# Designing a minibinder against a DUF5666 domain

The target, a DUF5666 domain-containing protein from Hyphomicrobiales, poses a problem of mixed chemistry. Its strands expose nonpolar side chains alongside charged ones, and the surrounding loops are rich in proline, glycine and arginine. A binder must cover nonpolar surface without leaving buried charges unpaired.

Target sequence: MPAINGTVTRYTLTPRGDVDGLILTDGTEVHFPPHLSTQLVYAVRPSDAVTVRGLKALSVPLVAAVSITNDRSGQTVTDNGPGFGPGPKGPREAGQPMTVQGRVQMALHGPRGDVNGVLIEDGTILRLPPPEAERFVALLAPGQAVTAQGDAITTPMGRVLDVQSIGPSPTQLSFIQRPPGKKGPRP

The starting binder has 64 residues, with two helices joined by a loop.

Starting sequence: MSEEERRFLAELERYIIYLEREIRELENSPDYDYKDREELKELKDFYEVLYEEYLRLVRERYRR

Predicted starting complex, target first:
């Protein structure tokens, strides 16, 4: 099975502030479900060399990781069943209102390769629904100047903005569209 | 199949089982909001990617 090696540059975060992966120095995203985020941050830090085992996406440099090993310590993060069950989720409280301005460093993707965020040059992660990321695809290209407003969560592992509005400047913002309401009738 | 491949399939199975549990728990959350809906979509996408590959690997093993 495919394994990749790389050096960690930073964590990635969900809109709730949970760590859901890593970015490697070559720009590869390593995606890890957030229920293991505590184990991940305990075992792996920026600048560490890692070996990642998982499934490579077809169209983007992303790996859906099954395990991550810190090459120096030998410590491995993987789902080992109930004894290694869900780690703590991030804060449940709303984030703080924030405006972020900067240039896009790279797009961030979900496990199917659709864009669901960007990394800003200052390390801040912007997260938005994939249909809205597609709507703003030109704005989210590397090098583009972007302004975003929303609710931010900052932790020792990074900063994420749950985007509510976005545009090329503070005076040219468009609102992110989301379906209203709570969970659907759903299965 | 090799011992390494067998280990990988077991890891995928455990991961898939956890995703099924997390999806079920989130679907039944009493404090469900749009962030939960977006998280659920992500978990389901993750589940589908891993499950499809799991099935492919199992089928490849039995094809030989």
């Amino acid at each position: 099975m495919p394994a990749i090696n790389g050096t960690v540059t930073r964590y990635t975060l969900t809109p709730r502030g949970d760590v859901d992966g890593l970015i490697l120095t070559d720009g590869t995203e390593v995606h890890f479900p957030p229920h293991l985020s505590t184990q991940l941050v305990y075992a792996v830090r920026p600048s560490d060399a890692v070996t990642v085992r998982g499934l490579k996406a077809l169209s983007v440099p992303l790996v859906a990781a099954v395990s991550i090993t810190n090459d120096r310590s030998g410590q491995t993060v993987t789902d080992n069943g109930p004894g290694f069950g869900p780690g703590p989720k991030g804060p449940r409280e709303a984030g703080q209102p924030m405006t972020v301005q900067g240039r896009v460093q790279m797009a961030l993707h979900g496990p199917r390769g659709d864009v669901n965020g960007v990394l800003i040059e200052d390390g801040t992660i912007l997260r938005l629904p994939p249909p809205e990321a597609e709507r703003f695809v030109a704005l989210l290209a590397p090098g583009q100047a972007v302004t975003a407003q929303g609710d931010a969560i900052t932790t020792p592992m990074g900063r994420v903005l749950d985007v509510q509005s976005i545009g090329p400047s503070p005076t040219q913002l468009s609102f992110i569209q989301r379906p209203p309401g709570k969970k659907g009738p759903r299965p | 199949m090799s011992e390494e491949e067998r280990r990988f399939l077991a890891e995928l199975e455990r991961y898939i089982i956890y995703l099924e549990r997390e999806i079920r728990e989130l679907e039944n959350s009493p404090d469900y909001d749009y962030k939960d809906r977006e998280e659920l979509k992500e978990l389901k996408d993750f589940y589908e990617v891993l499950y499809e590959e799991y099935l492919r690997l199992v089928r490849e093993r039995y094809r030989r």

All structures and binding effects described here are computed, not measured. Edits always refer to the binder, and each variant is made from, and compared with, the best design so far.

## 1. E11L+E38W+E42D

On binder helix 1, E11 pairs with target R53 and touches target V66. On helix 2, E38 pairs with target R178 but lies near the target's acidic D162, while E42 hydrogen-bonds to target H31.

Predicted affinity is higher, and all three edits carry forward. L11 and D42 keep the contacts with target V66 and H31, respectively, and W38 settles against target T14, P15, N116 and R127. Trading charge repulsion for broad aromatic packing plausibly helps, although no edit is tested alone.

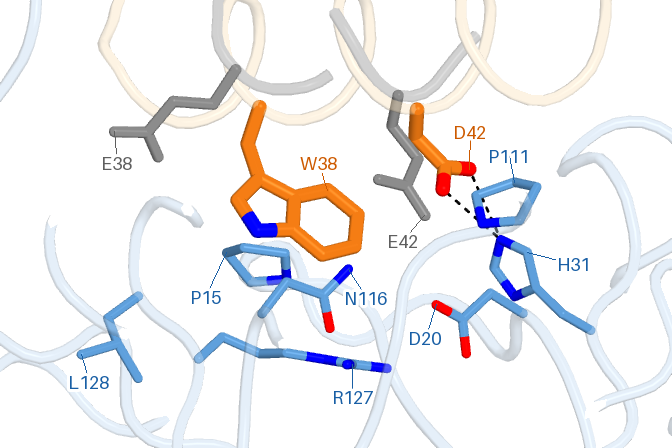
E38W and E42D near target P15, H31, N116 and R127, with old side chains gray, new ones orange and target residues blue. In every panel, a dashed line is a polar contact in that particular model; the description keeps to bonds found in a majority of the models.

## 2. Y32E+D36Q+R37K

Y32, in the binder loop, rests on target G181 and K182. On helix 2, D36 forms a salt bridge with target R16, and R37 hydrogen-bonds to the backbone of target P180.

Predicted affinity is essentially unchanged, so the edits are dropped. E32 and Q36 only graze the target, while K37 still touches target P179. The lost interactions may be worth little because water competes for them.

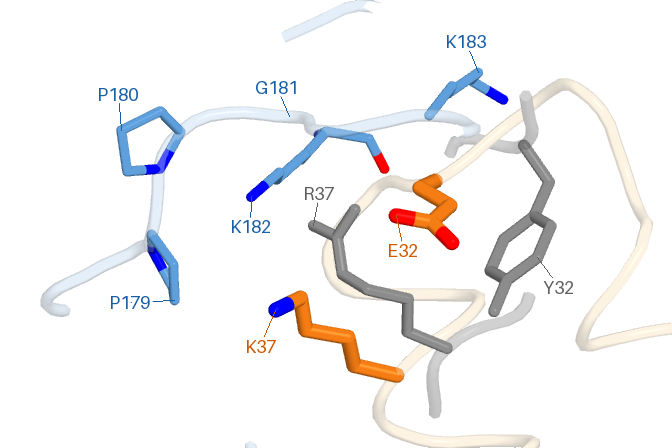
R37K and Y32E beside the target loop from P179 to K183.

## 3. W38K+D42S

Binder W38 lies against target T14, P15, N116 and R127, and binder D42 hydrogen-bonds to target H31.

This variant has much lower predicted affinity and is discarded. No reliable bound arrangement emerges, so its contacts are unknown. Lysine might be repelled by target R127, and serine may be too short to reach target H31, but both ideas are conjecture.

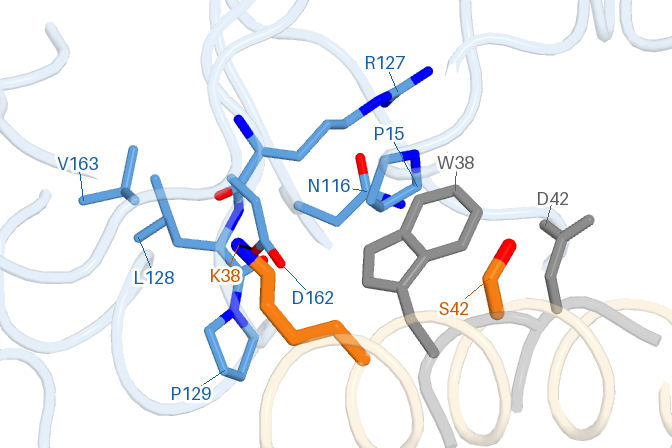
W38K and D42S with target P15, N116, R127 and D162.

## 4. L11F+Y34F

Binder L11 touches target V66. Y34, at the start of helix 2, meets target P129, D162, R178 and P179.

Predicted affinity is lower, and neither edit stays. F11 reaches target D79 as well as V66, F34 loses target P179, and binder Y15 gives up several contacts. Either extra bulk at position 11 or the missing hydroxyl at 34 could be responsible.

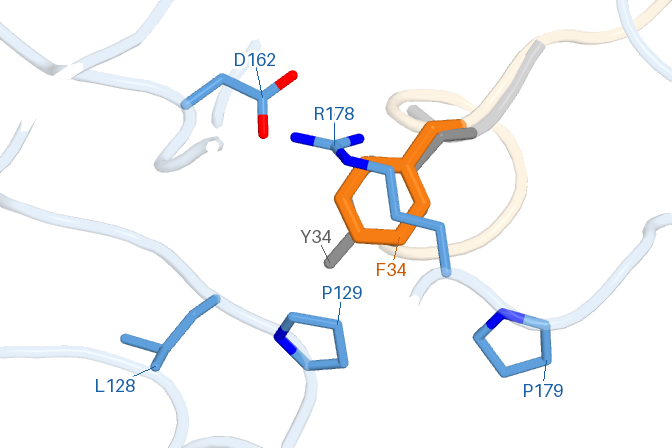
Y34F among target P129, D162, R178 and P179.

## 5. F8Y+Y34K+K35P

F8, on helix 1, covers target L55 and V66. Binder Y34 lies against target P129 and R178, among others, and K35 against target P15, R16 and D162.

The result is much lower predicted affinity, and the edits are dropped. Y8 moves to target M1 and P2, while K34 and P35 merely brush target R16. A hydroxyl may suit the nonpolar patch poorly, and lost packing at the start of helix 2 probably adds to the cost.

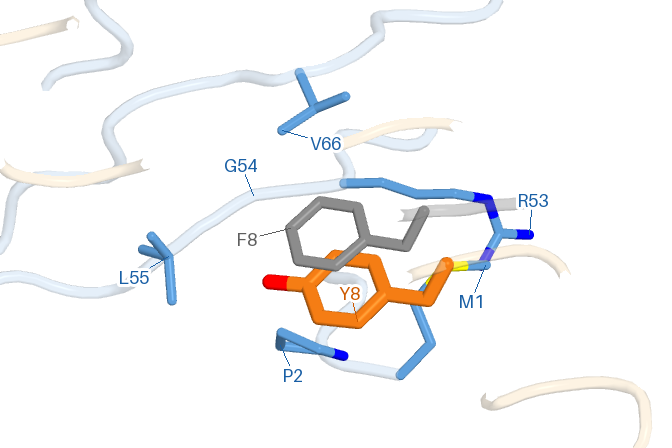
F8Y near target M1, P2, L55 and V66.

## 6. R14Q+F46V+E53Q

On helix 1, R14 hydrogen-bonds to the backbone of target D79. On helix 2, F46 nests among target H31, F32, P33, A64 and P111, and E53 touches target L55.

Predicted affinity comes out lower, so the variant is set aside. The binder shifts, Q14 loses the hydrogen bond, Q53 stays on target L55, and V46 retains only target P111. Valine is probably too small for this pocket, though the other edits may contribute.

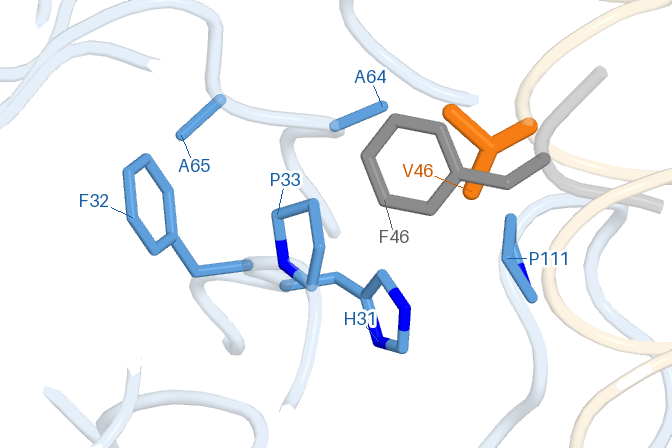
F46V among target H31, F32, P33, A64 and P111.

## 7. E4L+L11E+N28W

All three positions lie on helix 1. E4 pairs with target R53, L11 touches target V66, and N28 skims target K182.

Predicted affinity hardly moves, and the edits are not kept. L4 and W28 find no lasting partner, while E11 takes over the salt bridge to target R53. That exchange may balance out, suggesting that position 11 need not be nonpolar.

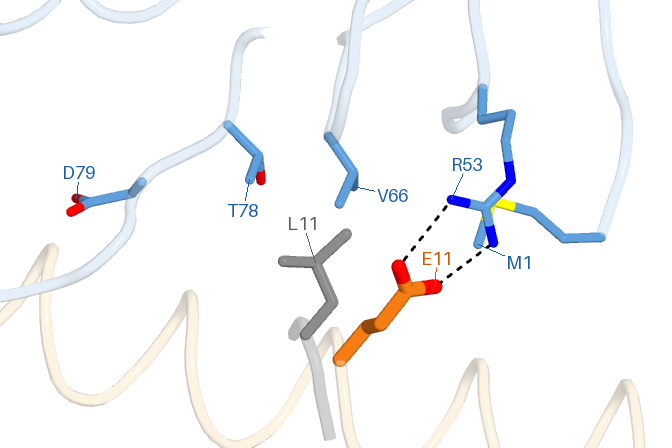
L11E near target R53, V66 and D79.

## 8. K41A

K41, on helix 2, forms a salt bridge with target D114.

With alanine here, predicted affinity is higher, and this becomes the best design so far. A41 makes no stable contact, but binder K35 gains a salt bridge to target D151 and helix 1 trades several contacts. Removing a long side chain may let the binder seat better, although the local contacts do not explain the gain.

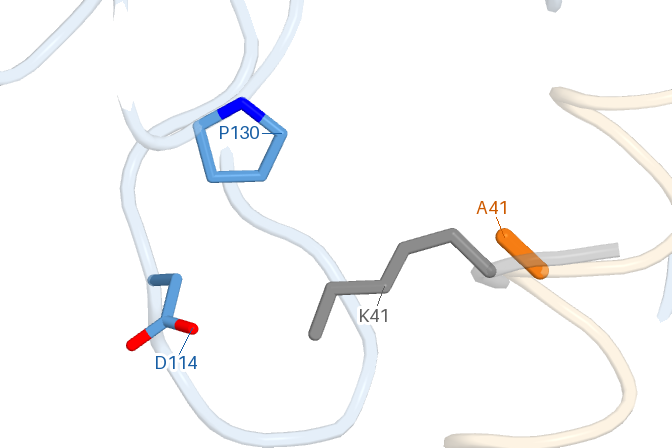
K41A beside target D114 and P130.

## 9. F8Q+E53I

Binder F8 now lies against target M1 and L55, and binder E53 also touches that leucine.

Predicted affinity is far lower, and both edits are rejected. I53 still reaches target L55, but Q8 and binder L50 both lose it. A polar amide is probably a poor substitute for a ring on this nonpolar surface, though an effect of I53 cannot be excluded.

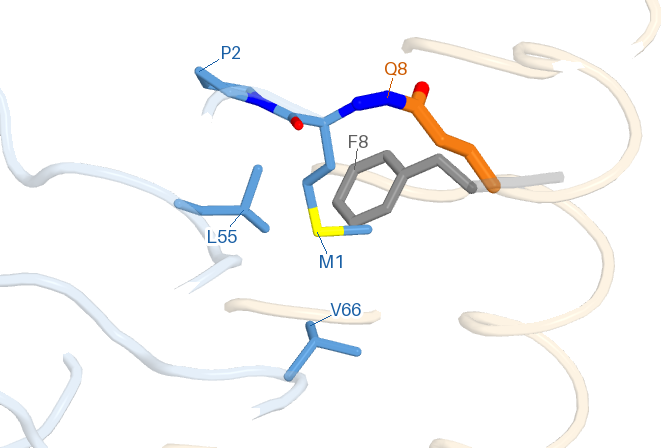
F8Q near target M1, L55 and V66.

## 10. L12Y+Y15R+Y32F

On helix 1, L12 grazes target V66, while Y15 contacts target P33, V66 and D79 and hydrogen-bonds to the valine's backbone. Binder Y32 only just reaches target K182.

Much lower predicted affinity rules this variant out. Y12 meets target M1, F32 brushes target K183, and R15 bonds to target H35 and D79. The binder shifts, however, and its L11 leaves target V66. The new polar bonds may come at the price of poorer seating for helix 1.

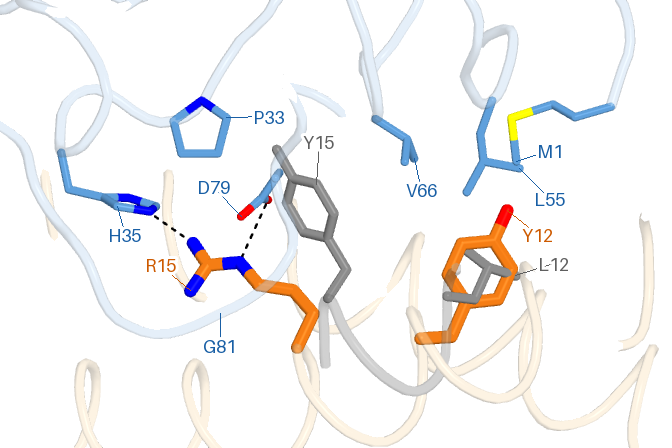
Y15R and L12Y near target M1, H35, V66 and D79.

## 11. F8L+V49A

Binder F8 covers target M1 and L55, and V49, on helix 2, touches target L55 and R112.

Predicted affinity is again much lower, and the edits are dropped. L8 keeps only target M1, A49 scarcely reaches its former partners, and binder E52 replaces D45 in a salt bridge to target R112. Both edits withdraw packing from target L55, a likely source of the loss.

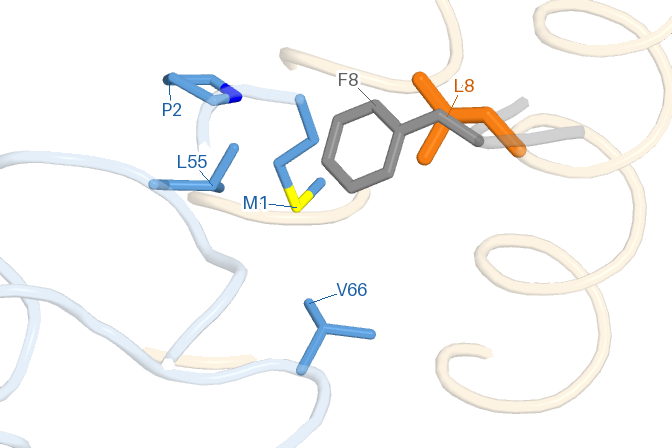
F8L with target M1, P2, L55 and V66.

## 12. K35F

Binder K35 runs along target P15, R16 and D162 and pairs with target D151.

This single edit gives lower predicted affinity, so lysine stays. F35 keeps the packing and adds target R92, but cannot form the salt bridge. Beside two aspartates, a positive charge appears more valuable than extra nonpolar surface.

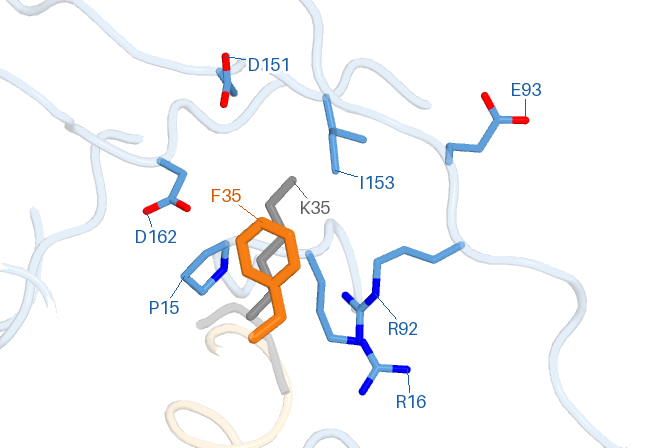
K35F among target P15, R16, R92, D151 and D162.

## 13. E4P

E4, near the start of helix 1, makes only glancing contact with target M1.

Predicted affinity stays about level, and the edit is not adopted. P4 has no persistent contact. Proline is probably tolerated because the first turn of a helix does not need its missing backbone hydrogen.

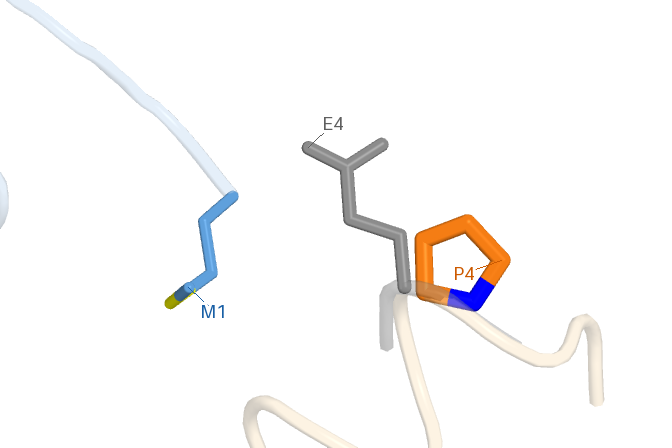
E4P beside target M1.

## 14. Y34M+L50K

Binder Y34 contacts target P129, D162 and R178. Farther along helix 2, L50 rests on target L55 and V66.

The pair gives far lower predicted affinity and is discarded. M34 touches only target P179, while K50 bonds to the target's A65 backbone and D79 side chain. The binder shifts, taking its L11 and Y15 off target V66. Stripping water from lysine may cost more than these bonds repay, and losing the Y34 ring may also matter.

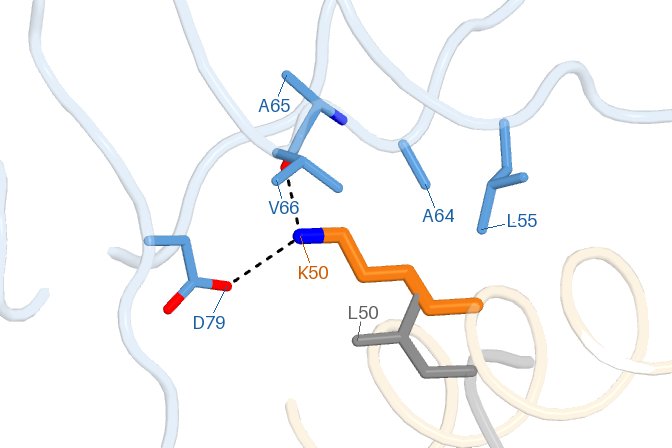
L50K among target L55, A64, A65, V66 and D79.

## 15. Y15G+R37D

Binder Y15 lies against target P33, V66 and D79, with a hydrogen bond to the valine's backbone. Binder R37 hydrogen-bonds to the backbone of target P179.

Predicted affinity is higher, and both edits are kept. G15 has no stable contact and D37 only faint ones. Elsewhere, binder F8 gains target G54, binder L19 reaches target P33, and binder D33 pairs with target R16. Removing bulk may let helix 1 settle in a way that arginine at 15 would not, but the contacts give no firm explanation, and either edit could be responsible.

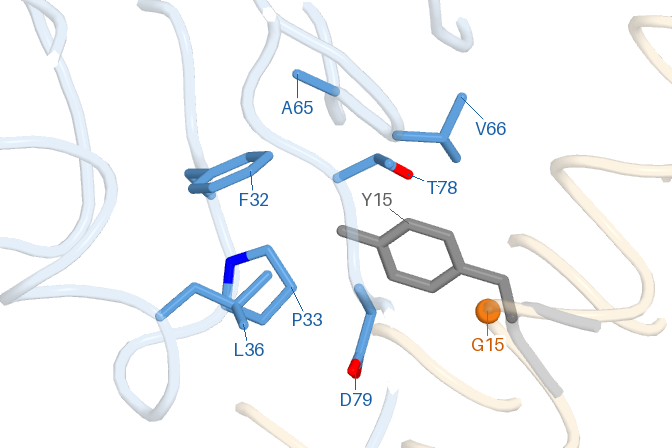
Y15G near target P33, V66 and D79.

## What this target wants from a binder

The best design overall carries E11L+Y15G+R37D+E38W+K41A+E42D, and its predicted affinity is much higher than that of the start, with a confidently modelled interface.

Final sequence: MSEEERRFLALLERGIIYLEREIRELENSPDYDYKDDWELADLKDFYEVLYEEYLRLVRERYRR

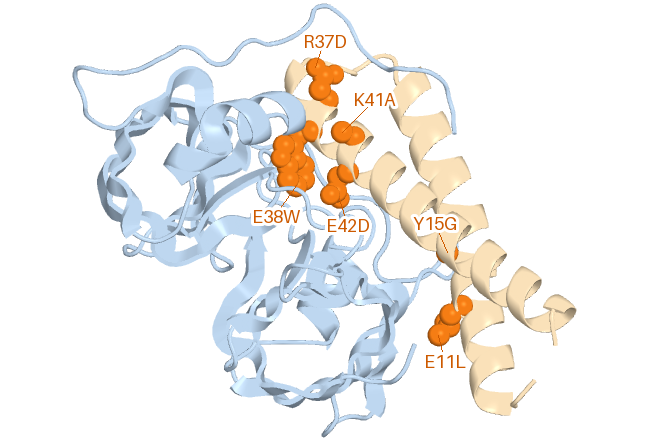
The final complex, with the target pale blue, the binder pale orange and side chains that differ from the start as orange spheres.

The predictions favor nonpolar cover over target L55 and V66, supplied by binder F8, V49 and L50. Every variant that replaces F8 fares much worse, although each carries other edits too. They also favor large rings on helix 2: binder F46 beside target F32 and P33, W38 against target P15 and R127, and probably Y34 against target R178.

Among polar contacts, the favored design sets binder K35 by target D151 and D162, and binder D42 within hydrogen-bonding reach of target H31. Small side chains suit binder position 41 and, together with D37, position 15. Of these preferences, only K35 and A41 rest on single edits.

The predictions argue against shrinking the nonpolar anchors, placing polar or charged groups on the target's L55 and V66 patch, and adding bulk to the contact face of helix 1 around positions 11 and 12. A salt bridge alone is a poor guide: predicted affinity can rise when one is removed and fall when one is added.